The target is an HTH marR-type domain-containing protein from Actinomycetes.

Target sequence: MTKRADDALATSWHELMARYNRLVCRLDRELQAEHGLTSSEFEVLQQLRGSDESLSMSRLGEHAHLTQSALSRLVSKLEAAGLVSRAMCADDRRSVRVCITPAGTERFDAARPTQRAILRDESSECATAAEGLLLPRP

Starting minibinder sequence: SEEKKEKLKKRFDEAEKDLKKLQEEVRKDREKGKSGGFFSKFSKEQLDEMFDQMMRAFRNLRRLMLQALD

Predicted structure:
Amino acid sequence: MTKRADDALATSWHELMARYNRLVCRLDRELQAEHGLTSSEFEVLQQLRGSDESLSMSRLGEHAHLTQSALSRLVSKLEAAGLVSRAMCADDRRSVRVCITPAGTERFDAARPTQRAILRDESSECATAAEGLLLPRP
Amino acid sequence: SEEKKEKLKKRFDEAEKDLKKLQEEVRKDREKGKSGGFFSKFSKEQLDEMFDQMMRAFRNLRRLMLQALD
């Protein structure tokens, strides 16, 4: 790989990471201000809202891309706020399952248009940055 | 929007394939002892972590951009 191609790729990598971090920061700021949710809290609610049933902690962490320790703290915070529940959906006491509450559903449904609008506003620049990871082309 | 969604999926899939090709090229250059360029100053462990972080960010971005079309 040539030195010029290597440098161009490093620039594209920095641009992708910068745009991704800006997107997450904007999601955190605006969802928190308007709906009282971090981006990670929104994502957990979204996964639970899209499921016909409860999700195990393992499955939820996989879908939300969170470590089990980070997820446990986040689920506890959401449960204290009444947005999710372990007890309401626990049919098998040997496995920890999490489900969304009616209050959580209401909060997610209210926040979803805000989150989607942010994504649409940012989407073209982030897609362009992802494509820039390719080697320079004529 | 289903057509737009499928086009976006193709774009991300192509870019991911190219990122994996790049990762392999960087590994080969390192095995040959080549110097020069941005990646030559990092250890194998550092490069692995850097590409892992890039791949995770890329996949998260893919998910978020597809949600924008829902």

All structures and binding changes described here are computational predictions, not experimental observations.

## Mutant 1

Does F58Y+Q67G reduce the starting binder's predicted affinity for the target?

Yes, it reduces it sharply. Before the change, binder Q67 in helix 2 hydrogen-bonds to target Q115 and rests against target R116, while binder F58 grazes target L16. The mutant cannot be placed reliably on the target. Glycine removes the side chain and may destabilize the helix, but the new tyrosine could also be responsible. The starting design remains the current lead.

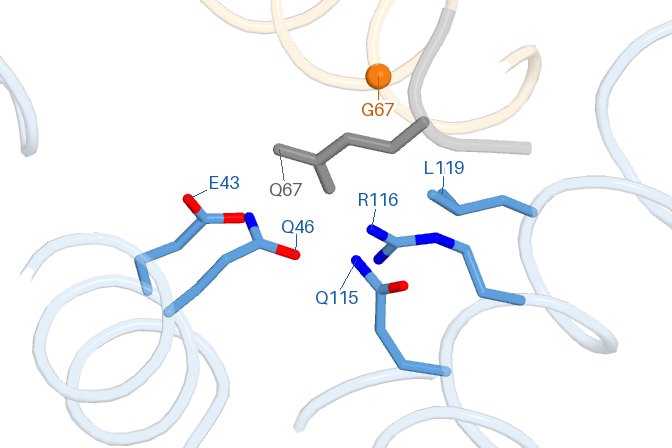
Q67G is shown with the old side chain in gray, the new residue in orange, and target E43, Q46, Q115, R116 and L119 in blue. Only one of the repeated predictions is pictured each time, with dashes for its possible hydrogen bonds; some don't hold up in repeat predictions, and the text doesn't count them.

## Mutant 2

Could you tell whether G37T+L64V loses or gains affinity relative to the current lead?

It is predicted to lose a great deal. In the current lead, loop residue G37 skims target K3, D6 and D7, and binder L64 sits against target L23 and L119. No dependable bound arrangement emerges for the mutant. Threonine may strain the loop, or valine may be too short and too poor a helix former. Both are dropped.

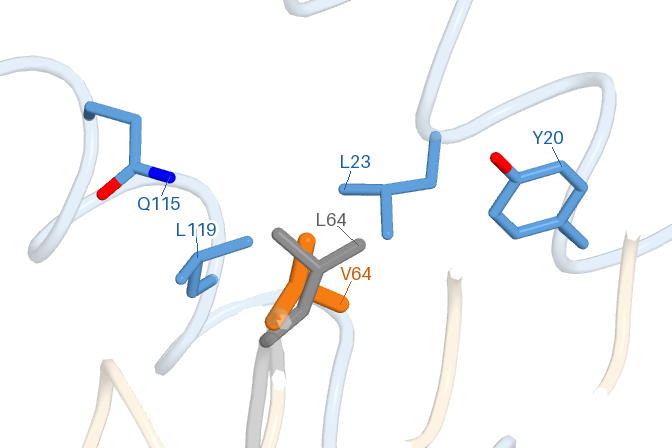
L64V is shown with target Y20, L23, Q115 and L119.

## Mutant 3

True or false: G36N+L69Y strengthens binding to the target.

True, predicted binding improves. Binder loop position 36 trades a faint contact with target D6 for one with K3. Near the end of helix 2, binder Y69 brushes target S123, where leucine had no stable partner. Such light contacts do not explain the gain. This mutant becomes the current lead.

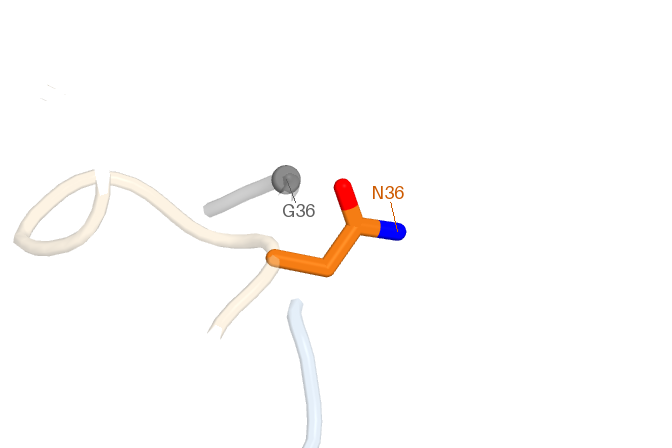
G36N is shown with no target residue near enough to draw.

## Mutant 4

Is E25V+V26Y worth making in the binder?

Not for binding, as little change is expected. In helix 1, V25 lies more firmly against target M1 than glutamate did. Binder Y26 keeps valine's contact with M1, reaches target L9 and hydrogen-bonds to target D6. Packing lost at binder D29 and F58 may offset these additions. The current lead stands.

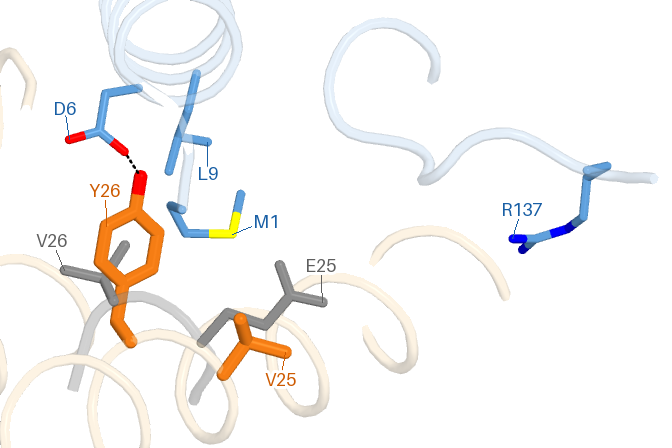
E25V+V26Y is shown with target M1, D6, L9 and R137.

## Mutant 5

Relative to the current lead, is E25G+V26L a tighter or a looser binder?

Neither; modelled affinity is about the same. Binder G25 gives up a marginal contact with target M1, and L26 leans on that methionine as valine did. The glutamate side chain therefore seems to contribute little. Neither mutation is kept.

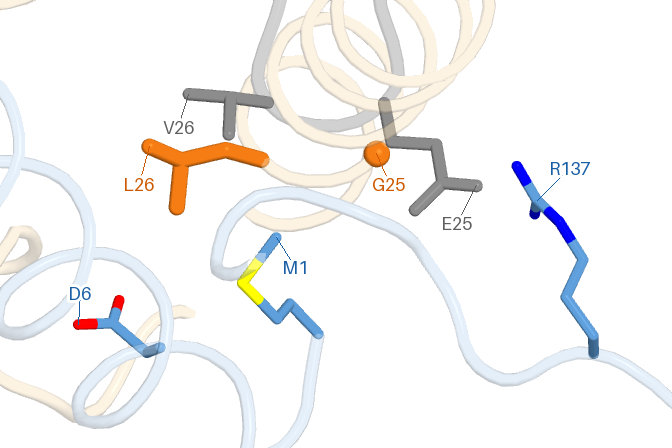
E25G+V26L is shown with target M1, D6 and R137.

## Mutant 6

Does D29L+D70N reduce the binder's affinity for the target?

No, it is predicted to raise it. Position 29 in helix 1 loses its packing on target M1 and its hydrogen bond to that residue's backbone. At the binder's tip, D70 only grazed target R112 and R116, whereas N70 makes a backbone hydrogen bond with R112. That bond may help, although the two mutations' effects cannot be separated. Both join the current lead.

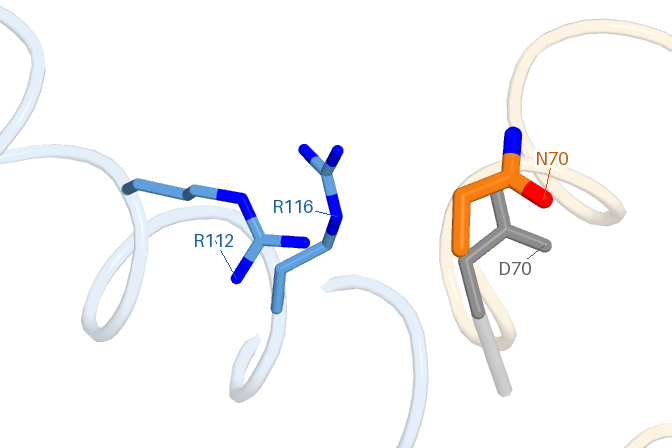
D70N is shown with target R112 and R116.

## Mutant 7

Can you say whether L61I+L64W loses or gains affinity against the current lead?

Neither gain nor loss is predicted. In helix 2, position 61 keeps target Y20 and exchanges C126 for L16 and R19. Binder W64 spreads beyond target L23 onto Y20, V24, L27 and L119, while binder M65 loses its contact with L23. This largely hydrophobic patch apparently has room for a big ring, but broader contact brings the pair no net benefit. The current lead is unchanged.

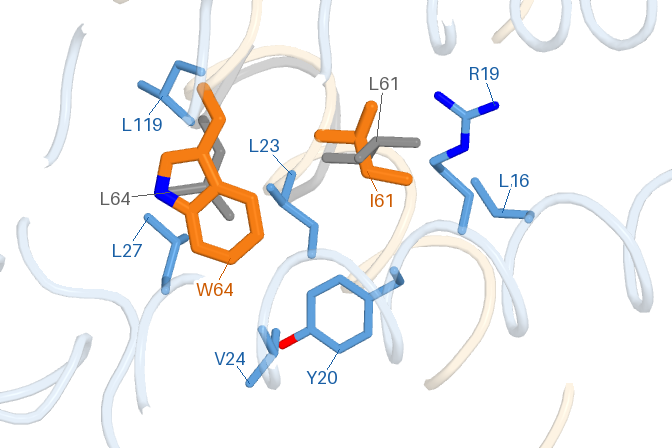
L61I+L64W is shown with target L16, R19, Y20, L23, V24, L27 and L119.

## Mutant 8

True or false: E25M+A68E strengthens binding to the target.

False; computed binding is essentially unchanged. Binder M25 settles against target A5, which glutamate only skimmed. In helix 2, E68 stays against target R120 but loses alanine's backbone hydrogen bond to it and the contact with target L119. It gains a hydrogen bond to target S123 as binder Y69 loses one, so the exchanges may cancel. Neither mutation carries forward.

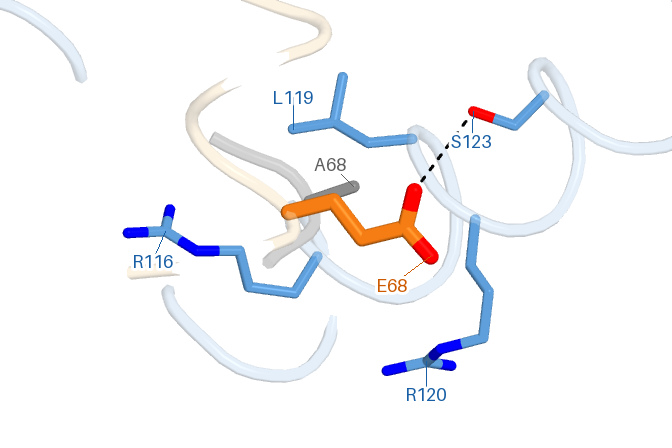
A68E is shown with target R116, L119, R120 and S123.

## Mutant 9

Consider L61Y+M65L for the binder. Is it worth it?

Probably, yes: a gain in binding is predicted. Binder L61 touched target Y20 and C126. The tyrosine lies against target L16, R19, Y20 and L23 and hydrogen-bonds to target E122. Binder L65 covers less than methionine did, retaining target E122 and C126. A ring with a polar tip plausibly suits this greasy surface bordered by an acid, though L65 may share the credit. This mutant becomes the current lead.

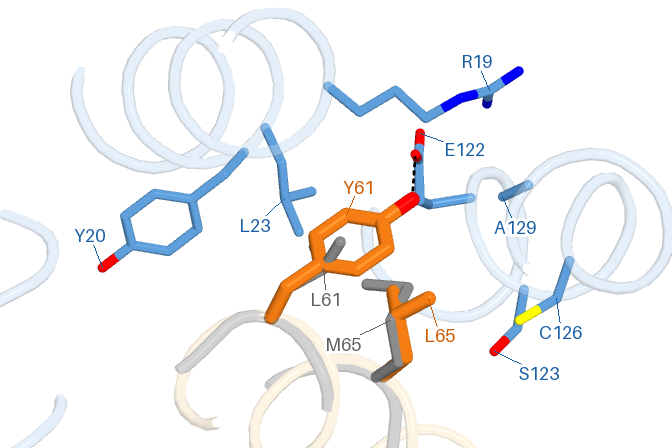
L61Y+M65L is shown with target R19, Y20, L23, E122, S123 and C126.

## Mutant 10

Does R11T+E25D bind more tightly or more loosely than the current lead?

Neither; predicted affinity roughly matches. In helix 1, position 11 shifts from target L135 to A130, and the shorter D25 only just reaches target A5, where glutamate rested. Neither original contact appears essential. The current lead is retained.

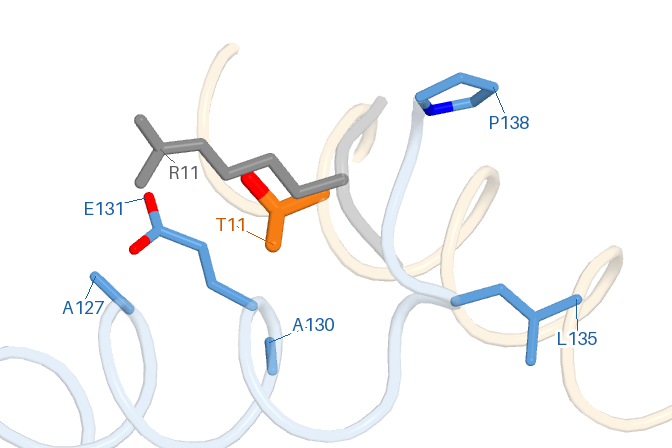
R11T is shown with target A127, A130, E131, L135 and P138.

## Mutant 11

Does Y61L+R63L reduce the binder's affinity for the target?

Yes, the predicted loss is large. Back as leucine, binder position 61 touches target Y20 and C126, giving up L16, R19, L23 and the hydrogen bond to E122. Nearby in helix 2, R63 had a salt bridge to target E43 and a hydrogen bond to target H65. Its nonpolar replacement can form neither and merely brushes H65. Both losses probably matter, and the mutant is discarded.

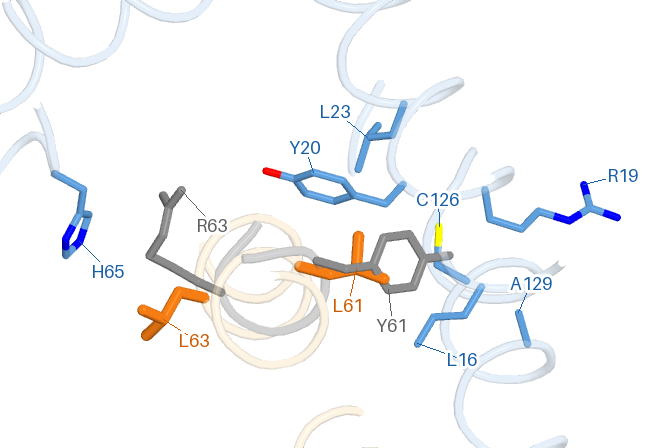
Y61L+R63L is shown with target L16, R19, Y20, L23, H65 and C126.

## Mutant 12

Would you say F51L+A68Q loses or gains affinity relative to the current lead?

It does neither, according to the prediction. In helix 2, L51 scarcely reaches target L9, which phenylalanine pressed against. Binder Q68 keeps alanine's contacts with target L119 and R120 and adds a hydrogen bond to S123, which binder Y69 no longer rests on. These changes may be minor or may balance. Neither mutation is adopted.

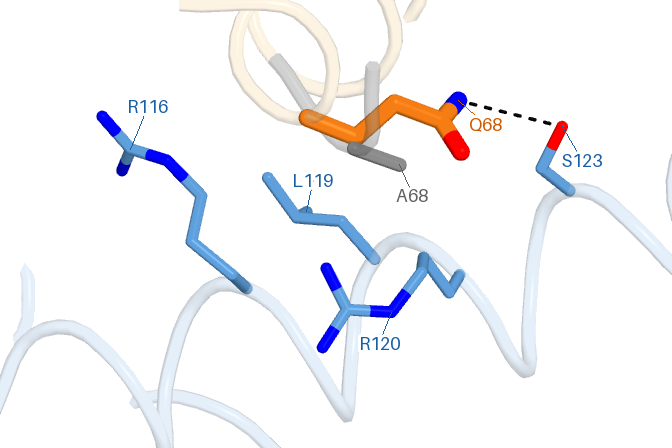
A68Q is shown with target R116, L119, R120 and S123.

## Mutant 13

True or false: R11L+F38E strengthens binding to the target.

False; modelled binding stays about level. Binder position 11 moves from target L135 to A130 and E131. In the loop, E38 retains target A10 and H14 and hydrogen-bonds to the histidine, but loses phenylalanine's contact with target W13. The backbone hydrogen bonds from binder positions 38 and 39 to target D6 also disappear, perhaps compensated by new bonds here and elsewhere. The current lead stands.

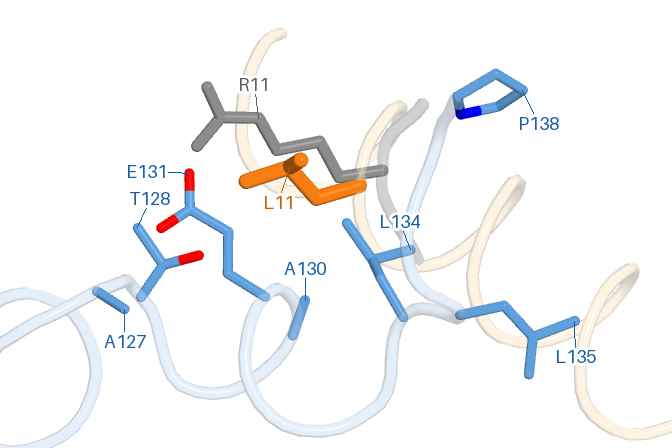
R11L is shown with target A127, A130, E131, L134 and L135.

## Mutant 14

Would Y61F+L65F be worth making?

Probably not; binding is predicted to fall. Binder F61 keeps the ring contacts with target L16, R19, Y20 and L23 but has no hydroxyl to bond with target E122. Binder F65 adds target L23 and S123 to leucine's contacts. The missing hydrogen bond is a likely cause, though crowding by the larger residue at 65 is also possible. Both mutations are left behind.

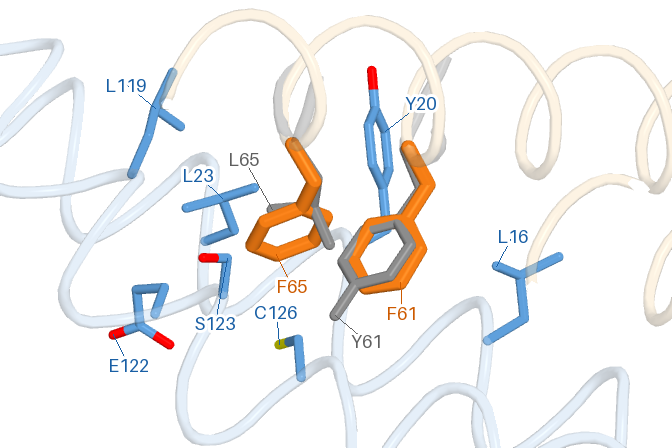
Y61F+L65F is shown with target L16, Y20, L23, E122, S123 and C126.

## Mutant 15

Compared with the current lead, is R11I+F38Y a tighter or a looser binder?

Neither; similar affinity is expected. Binder position 11 now meets target A127 instead of L135. Binder Y38 preserves the backbone hydrogen bond to target D6 and the contacts with A10 and H14, but loses W13. As with glutamate here, that loss seems tolerable. The current lead does not change.

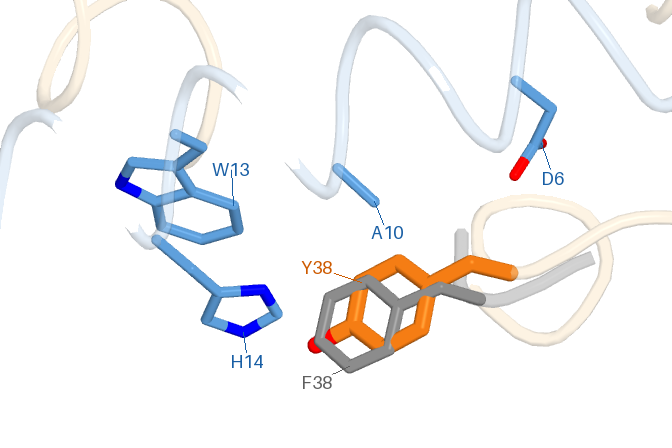
F38Y is shown with target D6, A10, W13 and H14.

## Mutant 16

Does E14I+F58I reduce the binder's affinity for the target?

Yes, computed affinity drops. Position 14 in helix 1 loses only a glancing contact with target L135, while I58 in helix 2 keeps target L16 and adds W13. These local contacts do not explain the drop. However, binder L22 loses target A8, and binder Q23 and V26 lose target L9, suggesting that helix 1 shifts. Neither mutation is kept.

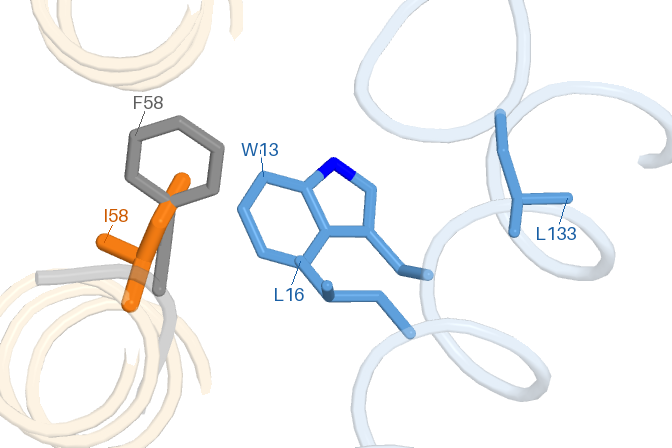
F58I is shown with target W13, L16 and L133.

## Mutant 17

Can you tell whether R11Q+D18E loses or gains affinity relative to the current lead?

No real gain or loss is predicted. Binder Q11 replaces arginine's packing against target L135 with light touches on A127, A130 and E131. Also in helix 1, E18 skims target L134, where aspartate skimmed both L134 and L135. These contacts appear peripheral, and the current lead stays.

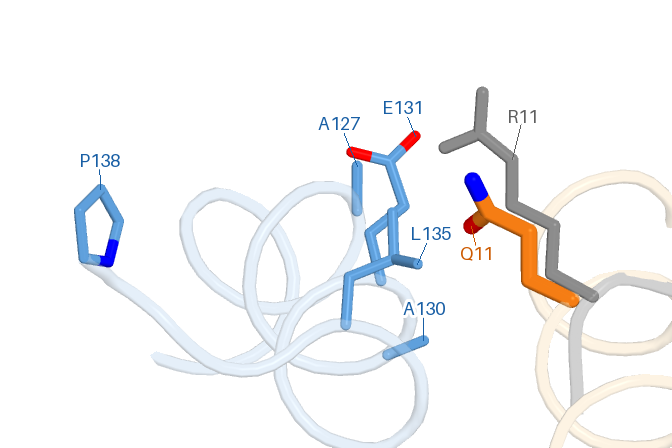
R11Q is shown with target A127, A130, E131, L135 and P138.

## What the predictions favor

The best design overall is mutant 9, which carries G36N+L69Y, D29L+D70N and L61Y+M65L. It is predicted to bind far better than the starting design, with a confidently modelled interface.

Final sequence: SEEKKEKLKKRFDEAEKDLKKLQEEVRKLREKGKSNGFFSKFSKEQLDEMFDQMMRAFRNYRRLLLQAYN

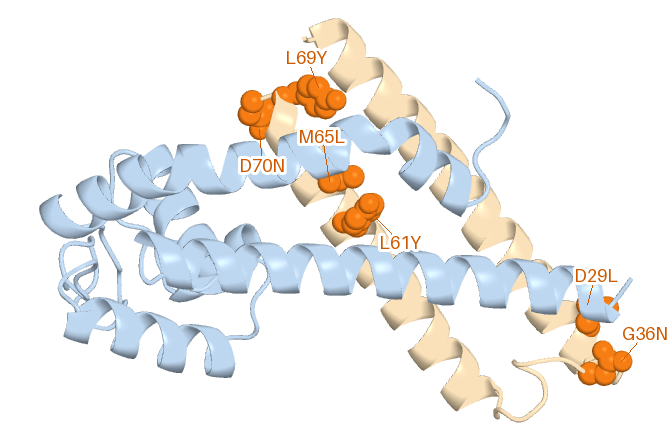
The final complex is shown with the target in pale blue, the binder in pale orange, and side chains that differ from the start as orange spheres.

The predictions favor a hydrophobic face on binder helix 2 with well-placed polar groups. Because mutations come in pairs, each position's role is an inference. The strongest case is for tyrosine at 61, whose ring meets target L16, R19, Y20 and L23 while its hydroxyl bonds to E122. Around it, the favored design has arginine at 63 for target E43 and H65, leucine at 64 for target L23 and L27, leucine at 65 for target E122 and C126, and glutamine at 67 for target Q46 and Q115.

Further along the interface, nonpolar binder residues L22, V26, F39, M50 and M54 cover the patch around target L9 and W13, and the loop makes backbone hydrogen bonds with target D6. Binder L29, N36, Y69 and N70 are worth retaining because they accompany predicted gains, although their individual roles are unclear. Binder positions 11, 25, 26, 38 and 68 each accept several side chains with little predicted effect, even when contacts are added.

The predictions argue against giving up the tyrosine at 61. They also suggest avoiding leucine at 63, valine at 64, phenylalanine at 65, glycine at 67, threonine at 37, isoleucine at 14, and tyrosine or isoleucine in place of F58, since each belongs to a pair that weakens modelled binding.